The target is a bacterial Rieske domain-containing protein. The site engaged here combines a few strand residues with neighbouring loops, and presents valine, proline and aromatic side chains among polar groups.

Target sequence: MTEEFIQVADITDIEINQSQSVSIEEVDILICNTDSGFFAVEDKCSHADIPLCGGQIVGNYITCPVHGAVFDLTDGSVQSPPAFEDLITFEIKIEGTSISVKKPF

The binder is an antibody Fv with this starting sequence: VH: EVQLVQSGAEVKKPGSSVKVSCKASGGTLSGYSISWVRQAPGQGLEWMGVIYPDFGWINYAQKFQGRVTITADESTSTAYMELSSLRSEDTAVYYCARDNYQGRDGPYWGQGTLVTVSS VL: NFMLTQPHSVSESPGKTVTISCTRSSGSGPPINVQWYQQRPGSAPTTVIYEWNKRPSGVPDRFSGSIDSSSNSASLTISGLKTEDEADYYCQSLDISTKRWVFGGGTKLTVL

Modelled complex:
């Protein structure tokens, strides 16, 4: 069983409607603090290999800062062009103030 | 440098159709969206619809659904907007705008095409 | 569908700062994926802000965009006003539920 969680962030470092990019084994993961809690998605717009970090967060949506594509952070679903594919999402665990992500591989 | 060059002004009778062209002179439609926006005399901007030629994805404003058809010909780098069943309230300047979703700088606008609908 | 509300007109003196609001009429949160366009009389619009806060090449940094979640609004701010900034300004945002773009009603900026 390789169901390992890696501690990657602290909830006190990420304000609401902000995000922090972290890396696990060369996979860039965006930890997002939203009105509905924390979510983790691949830090890559699904249309182009461009980071989502720095994109506007409104409610549970993030807007890609380069192409303006919109994604739902709760399930990674694409909401607008020019993206047409969902984001990869990651399982997170919060223990105290520590945020851990389930190892994706 | 790429310019959007639209077809010339047209005068149309009510009930007819108009087809406006928008050519990306010296450029391509690949990697771009093309939007159509109109502006009646003395009024604001009104979104009509958009095409993403690379994906064959098209969407129209609800107001124009059923009357507007947006197409693109990538071989000539030209987008088209056709509006049917014209009425006098369709008198407006029609703009195309091209947005590079693979780069920066936001939409670039064509010069506009005046369409006048009168009996 | 939702609407974007802008003030009908604003005015300010050269060298000063003006802010033009763009308020979403329904739904939660501010407008998403906001564009701002400038239109001088007799001319086609030009883009001054895209993706809520980014400037196209050639647009001076005295133009800026921002988002205010508490008021469900986006804003265009123009500092160091110049007479050539006198124009109509339009915001545009995406309606996620329909995947359609919506324009605000426009704001006439007068520089006195």
């Amino acid at each position: 069983m390789t169901e390992e969680f890696i501690q990657v962030a602290d909830i006190t470092d990420i304000e609401i409607n902000q995000s922090q990019s972290v890396s696990i084994e060369e996979v860039d993961i965006l930890i997002c603090n939203t009105d509905s809690g924390f979510f983790a998605v691949e830090d890559k717009c699904s249309h182009a290999d461009i980071p989502l970090c720095g994109g506007q967060i409104v409610g549970n949506y993030i807007t890609c800062p380069v192409h303006g594509a919109v994604f739902d952070l709760t399930d990674g679903s694409v909401q607008s062009p020019p993206a047409f594919e969902d984001l990869i999402t990651f399982e997170i665990k919060i223990e105290g103030t520590s945020i851990s992500v389930k190892k994706p591989f | 440098e790429v310019q959007l060059v639209q077809s010339g002004a047209e005068v149309k009778k009510p009930g007819s159709s108009v087809k406006v062209s928008c050519k990306a002179s010296g450029g391509t439609l690949s990697g771009y969206s093309i939007s159509w926006v109109r502006q009646a005399p003395g009024q604001g901007l009104e979104w009509m619809g958009v095409i993403y030629p690379d994906f064959g994805w098209i969407n129209y404003a609800q107001k124009f659904q059923g009357r507007v058809t947006i197409t693109a010909d990538e071989s000539t780098s030209t987008a088209y907007m056709e509006l049917s069943s014209l009425r006098s309230e369709d008198t407006a300047v029609y703009y195309c705008a091209r947005d590079n979703y693979q780069g920066r700088d936001g939409p670039y606008w064509g010069q506009g095409t005046l369409v006048t609908v009168s009996s | 569908n939702f609407m974007l509300t802008q003030p009908h007109s604003v005015s300010e003196s050269p060298g000063k700062t003006v802010t033009i609001s763009c308020t979403r009429s329904s739904g939660s949160g501010p407008p998403i994926n906001v564009q701002w366009y400038q239109q001088r009389p007799g001319s086609a619009p030009t883009t001054v802000i895209y993706e809520w806060n980014k400037r196209p090449s050639g647009v001076p940094d005295r133009f800026s965009g921002s988002i205010d979640s508490s008021s469900n609004s986006a804003s265009l701010t123009i500092s160091g006003l110049k007479t050539e900034d006198e124009a109509d300004y339009y915001c545009q945002s995406l309606d996620i539920s329909t995947k359609r773009w919506v324009f605000g009603g426009g704001t006439k900026l007068t520089v006195l």

All structures and binding effects described below are predicted by computation, and none is measured. Residues are numbered sequentially along each chain, not by an antibody scheme, and binder residues are labelled heavy or light. Each mutant is built on and compared with the baseline, the best design up to that point.

## Mutant 1: light L94I

Light L94, in CDR-L3, only grazes target V70 and S80. With L94I, the binder is predicted to bind the target far less avidly, and the starting design remains the baseline. The mutant cannot be placed reliably on the target. Such slight contacts do not explain so large a loss, though branching at the β-carbon may disturb the packing of the loop.

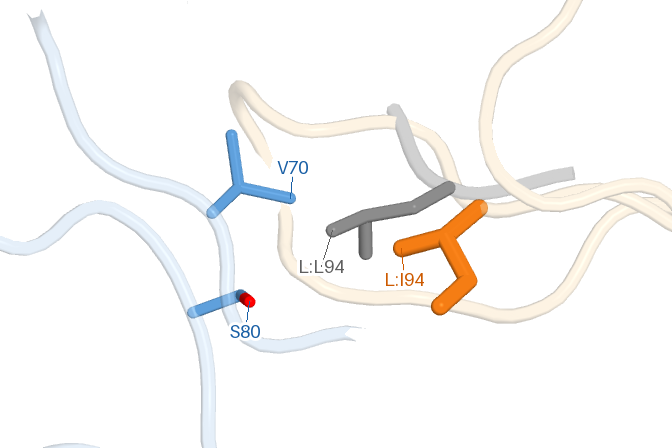
Light L94I beside target V70 and S80, with the old side chain in gray, the new one in orange and target residues in blue. Throughout, dashed lines are the polar contacts of just the one model drawn; the text follows the consensus of the predictions, so the two can differ.

## Mutant 2: heavy Y101R

Heavy Y101, in CDR-H3, rests against target H47 and P82, and its backbone forms a hydrogen bond with target H67. Against the target, the Y101R variant is predicted to perform worse than the baseline, and it is set aside. Its binding geometry is uncertain. A flexible, charged arginine is probably a poor replacement for an aromatic ring lying against proline.

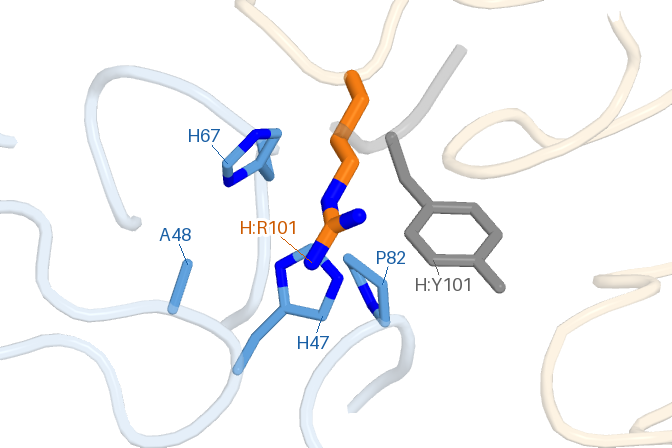
Heavy Y101R with target H47, A48, H67 and P82.

## Mutant 3: light G29R

Light G29, in CDR-L1, makes marginal contact with target V58. The modelled complex bearing G29R is likely much looser than that of the baseline, so glycine stays. No dependable arrangement of the partners emerges. The loop may need a backbone conformation that favors glycine, or it may lack room for a long side chain.

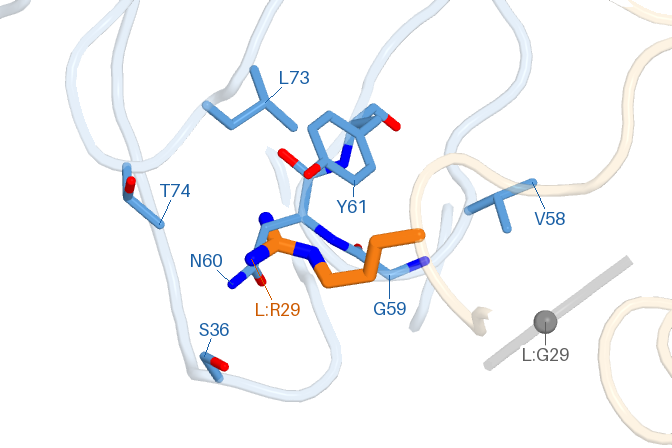
Light G29R, overlaid on the baseline pose, near target residues including V58, G59, N60 and Y61.

## Mutant 4: light P30T

Light P30, the next residue of CDR-L1, sits against target V58. With P30T, the binder is expected to bind much less avidly, and the substitution is dropped. The new contacts cannot be assigned with confidence. Threonine frees the backbone and brings a hydroxyl to a nonpolar contact, and either change could be responsible.

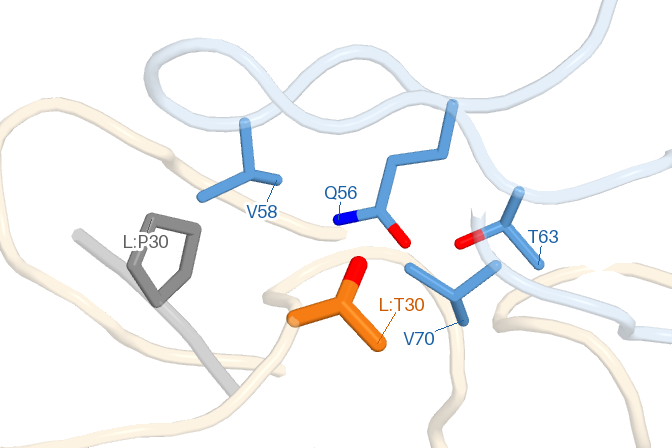
Light P30T, overlaid on the baseline pose, with target Q56, V58, T63 and V70.

## Mutant 5: light K99E

Light K99, in CDR-L3, lies along target Q79 and forms a hydrogen bond with its backbone. The K99E variant is computed to perform far worse than the baseline, and lysine is kept. The mutant has no well-defined bound position. A lysine side chain can donate a hydrogen bond to a backbone carbonyl and a glutamate cannot, which may contribute to the loss alongside the reversal of charge.

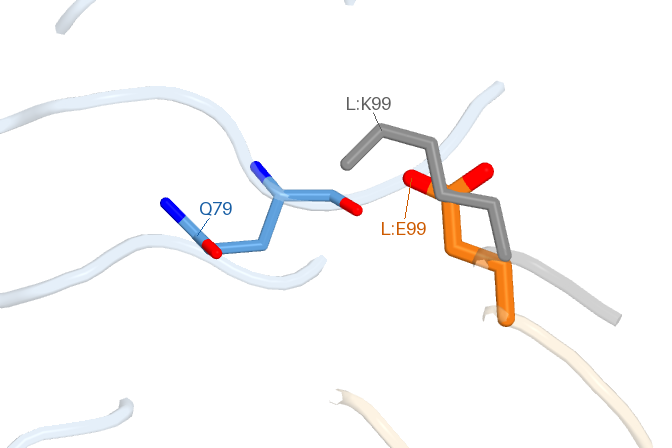
Light K99E beside target Q79.

## Mutant 6: heavy Y52N

Heavy Y52, in CDR-H2, packs against target P81 and P82. The complex bearing Y52N is predicted to be far looser, leaving the baseline unchanged. How this mutant would dock is unclear. Aromatic faces pair well with proline rings, and asparagine is probably too short and polar to cover the same surface.

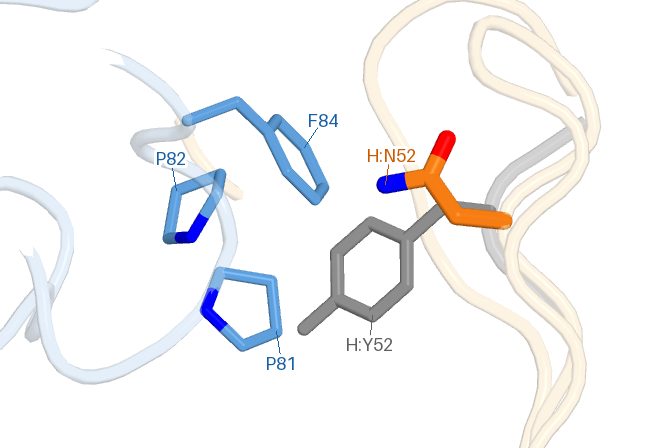
Heavy Y52N, overlaid on the baseline pose, with target P81, P82 and F84.

## Mutant 7: heavy W57Y and N100P

Heavy W57, in CDR-H2, contacts target P81 and F84, whereas heavy N100, in CDR-H3, has no persistent contact with the target. With W57Y and N100P, the binder is predicted to bind more avidly, and this mutant becomes the baseline.

Heavy Y57 keeps the same partners as the tryptophan, and heavy P100 likewise makes no lasting contact. Elsewhere, packing is lost between heavy Y52 and target P82, light N33 and target T63, and light W52 and target G55, so the contacts do not account for the gain. The smaller ring may fit more comfortably, or proline may stiffen CDR-H3, but the two effects cannot be separated.

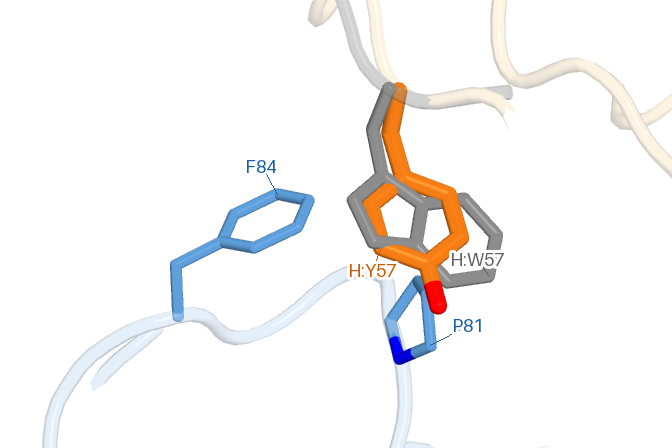
Heavy W57Y with target P81 and F84.

## Mutant 8: heavy Y101F and P107D

Both positions lie in CDR-H3. In the current baseline, heavy Y101 rests on target P82, and heavy P107 does not consistently touch the target. The variant with Y101F and P107D is predicted to perform on par with the baseline and is not carried forward.

Heavy F101 still meets target P82, heavy D107 finds no steady partner, and light I32 gains contact with target V70. This suggests that the ring at heavy 101 matters more than its hydroxyl, although the two substitutions could be offsetting each other.

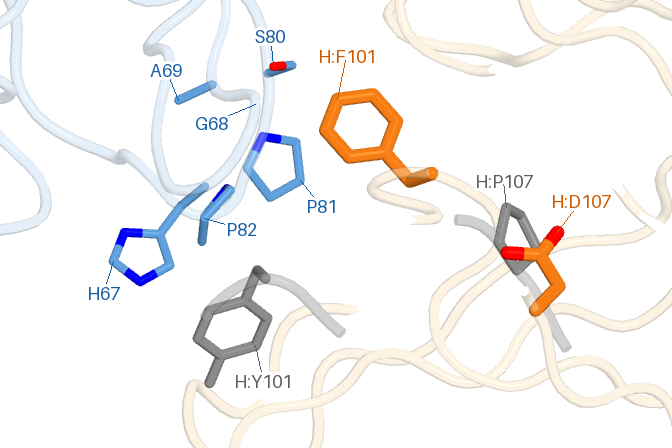
Heavy Y101F and P107D, with the baseline binder overlaid on the mutant pose, near target H67, G68, A69, S80, P81 and P82.

## Mutant 9: heavy Y101P and light P30F

Heavy Y101 contacts target P82 from CDR-H3, and light P30 contacts target V58 from CDR-L1. The computed complex bearing Y101P and P30F is likely far looser than that of the baseline, and neither substitution is adopted. Its structure is too uncertain to read for contacts. Losing the aromatic ring and losing the CDR-L1 proline are both plausible causes, in line with mutants 2 and 4, but their shares are unknown.

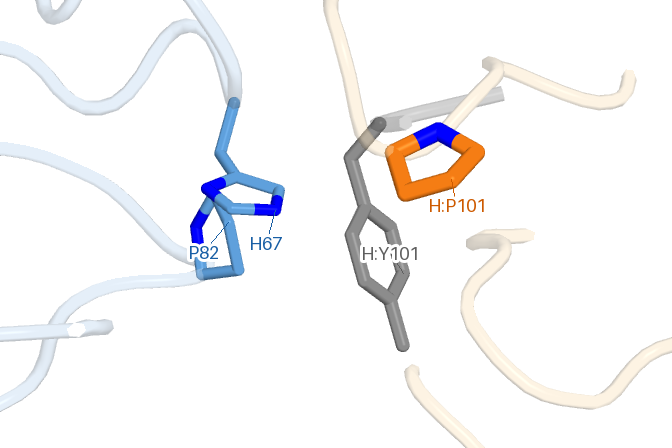
Heavy Y101P, overlaid on the baseline pose, with target H67 and P82.

## Mutant 10: light W52N

Light W52, in CDR-L2, lies against target Q56 and V58 in the baseline. With W52N, the binder is expected to bind the target more avidly, and the substitution joins the baseline.

Light N52 forms a hydrogen bond with target Q56, as its neighbour light N53 now does too. Heavy R104, in CDR-H3, also comes to rest against target V66. An amide can both donate and accept hydrogen bonds, so asparagine probably complements the target glutamine better than a bulky indole does.

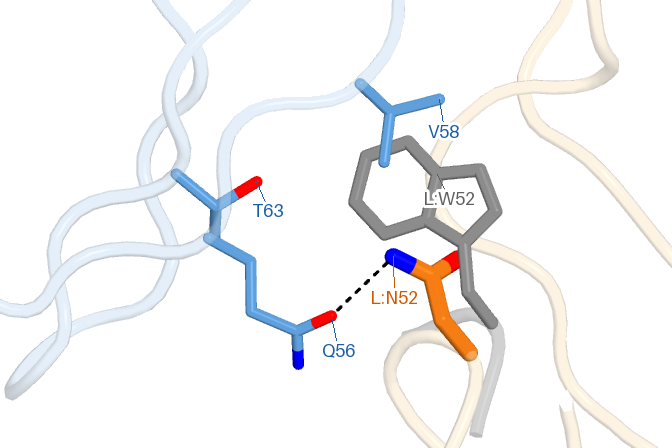
Light W52N with target Q56, V58 and T63.

## Mutant 11: light N33G

Light N33, in CDR-L1, touches target T63 and G68 in the starting design but has no stable target contact in the current baseline. The N33G variant is predicted to perform far worse, and asparagine is retained. No trustworthy complex is obtained, and direct contacts offer no explanation. Glycine may loosen the loop that presents light P30 and I32 to the target.

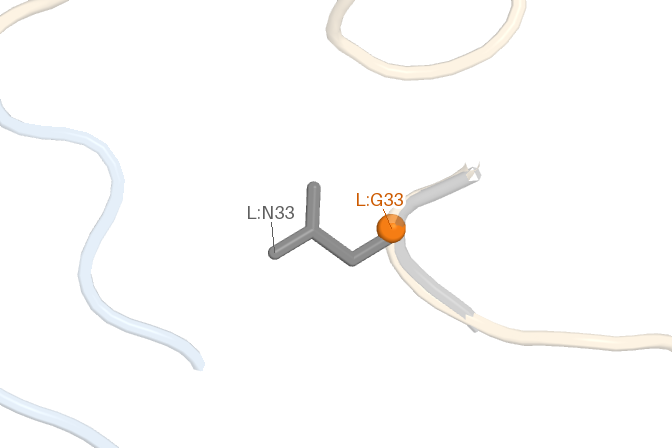
Light N33G, overlaid on the baseline pose, with no target residue near enough to be drawn.

## Mutant 12: heavy Y52R

Heavy Y52, in CDR-H2, now packs against target P81. The complex bearing Y52R is expected to be much looser than that of the baseline, and the mutant is discarded. Its orientation on the target is unresolved. Both a short amide and a long cation fare badly here, which points to a need for the flat aromatic surface of tyrosine.

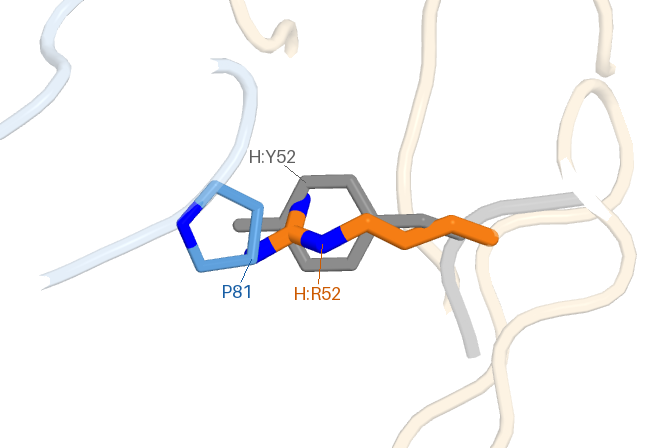
Heavy Y52R, overlaid on the baseline pose, beside target P81.

## Mutant 13: light N52R and L94V

Light N52, in CDR-L2, forms a hydrogen bond with target Q56, and light L94, in CDR-L3, brushes target V70 and S80. With N52R and L94V, the binder is predicted to bind far less avidly, so the baseline stands.

No reliable binding mode is found. Arginine may be too long to preserve the pairing with target Q56, while valine is β-branched like the isoleucine of mutant 1. Either substitution, or both, could cause the loss.

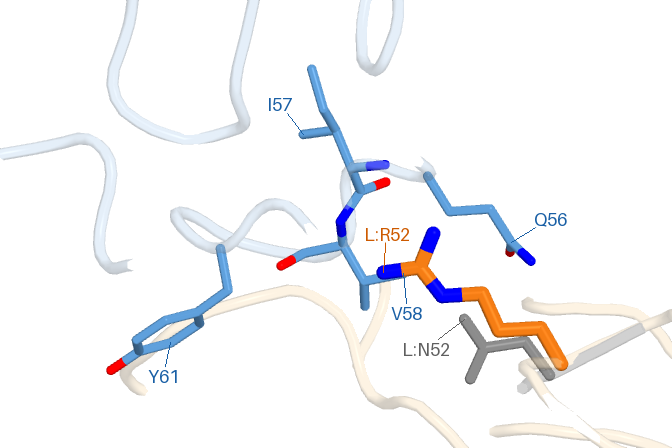
Light N52R, overlaid on the baseline pose, with target Q56, I57, V58 and Y61.

## Mutant 14: heavy Y57K

Heavy Y57, in CDR-H2, sits against target P81 and F84. Against the target, the Y57K variant is computed to perform much worse than the baseline, and tyrosine stays. The position of the lysine cannot be established. Tryptophan and tyrosine both offer a ring to this nonpolar patch, and a flexible, charged chain presumably cannot stand in for one.

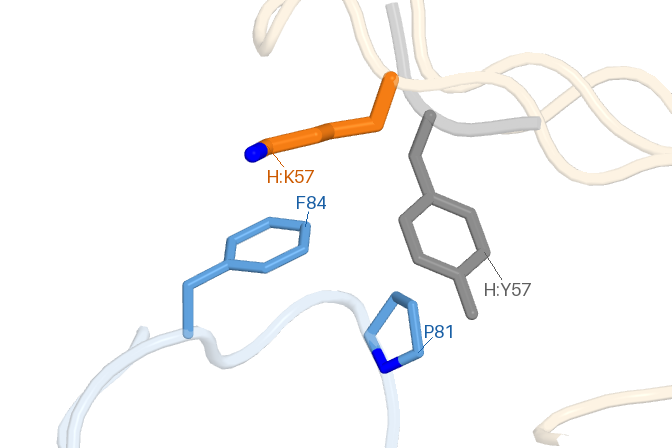
Heavy Y57K with target P81 and F84.

## Mutant 15: light P31L

Light P31, in CDR-L1, has only glancing contact with target V58. The modelled complex bearing P31L is likely tighter than that of the baseline, and the substitution is kept.

Light L31 itself still only skims target V58, but its neighbours gain contacts. Light P30 reaches target Y61, light I32 meets target V70, and light N33 forms a hydrogen bond with target T63. The benefit therefore appears indirect: removing the second of two consecutive prolines may let the loop settle against the target strands.

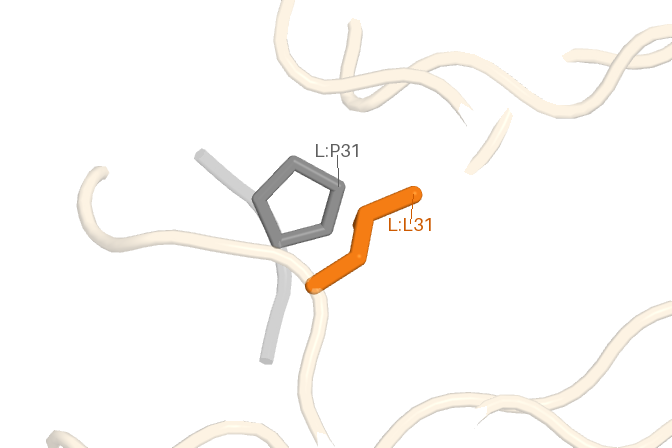
Light P31L, with no target residue near enough to be drawn.

## The resulting design and its interface

The best design overall is mutant 15, which carries heavy W57Y and N100P together with light W52N and P31L. It is predicted to bind far better than the starting design, and its interface is modelled with confidence.

Final sequence: VH: EVQLVQSGAEVKKPGSSVKVSCKASGGTLSGYSISWVRQAPGQGLEWMGVIYPDFGYINYAQKFQGRVTITADESTSTAYMELSSLRSEDTAVYYCARDPYQGRDGPYWGQGTLVTVSS VL: NFMLTQPHSVSESPGKTVTISCTRSSGSGPLINVQWYQQRPGSAPTTVIYENNKRPSGVPDRFSGSIDSSSNSASLTISGLKTEDEADYYCQSLDISTKRWVFGGGTKLTVL

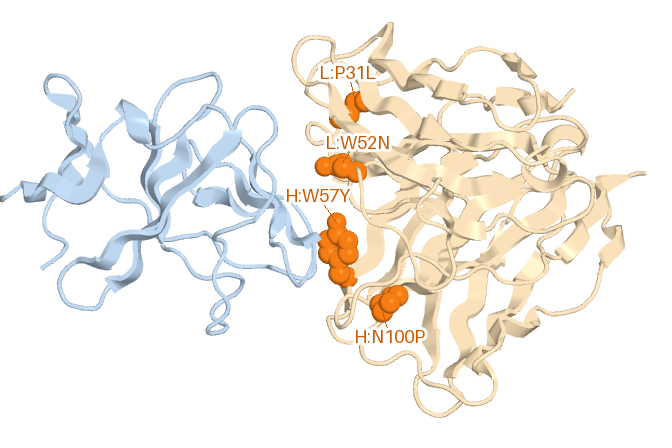
The whole final complex, with the target in pale blue, the binder in pale orange and side chains that differ from the start as orange spheres.

On the heavy chain, the predictions favor aromatic rings around the target loop bearing P81, P82 and F84. Heavy Y52, F55, Y57 and Y101 supply these rings, while heavy R104 lies against target V66 and H67. Phenylalanine appears acceptable at heavy 101, and tyrosine at heavy 57 is favored together with proline at heavy 100, though both observations come from double mutants.

On the light chain, they favor nonpolar side chains over target V58, Y61 and V70, a patch covered by light P30, I32 and I96. Small amides suit the adjacent polar residues, with light N52 and N53 bonding to target Q56, and light N33 to target T63 and the backbone of target G68. Light K54 bonds to the backbone of target P65, and light K99 lies along target Q79. Positions with little direct contact also matter, probably through loop shape: glycine is preferred at light 29, and leucine at light 31 and 94.

The predictions argue against replacing the rings at heavy 52, 57 or 101 with charged or small polar side chains, and against a bulky residue at light 52. They likewise disfavor reversing the charge at light 99, introducing β-branching at light 94, and giving up light G29, P30 or N33.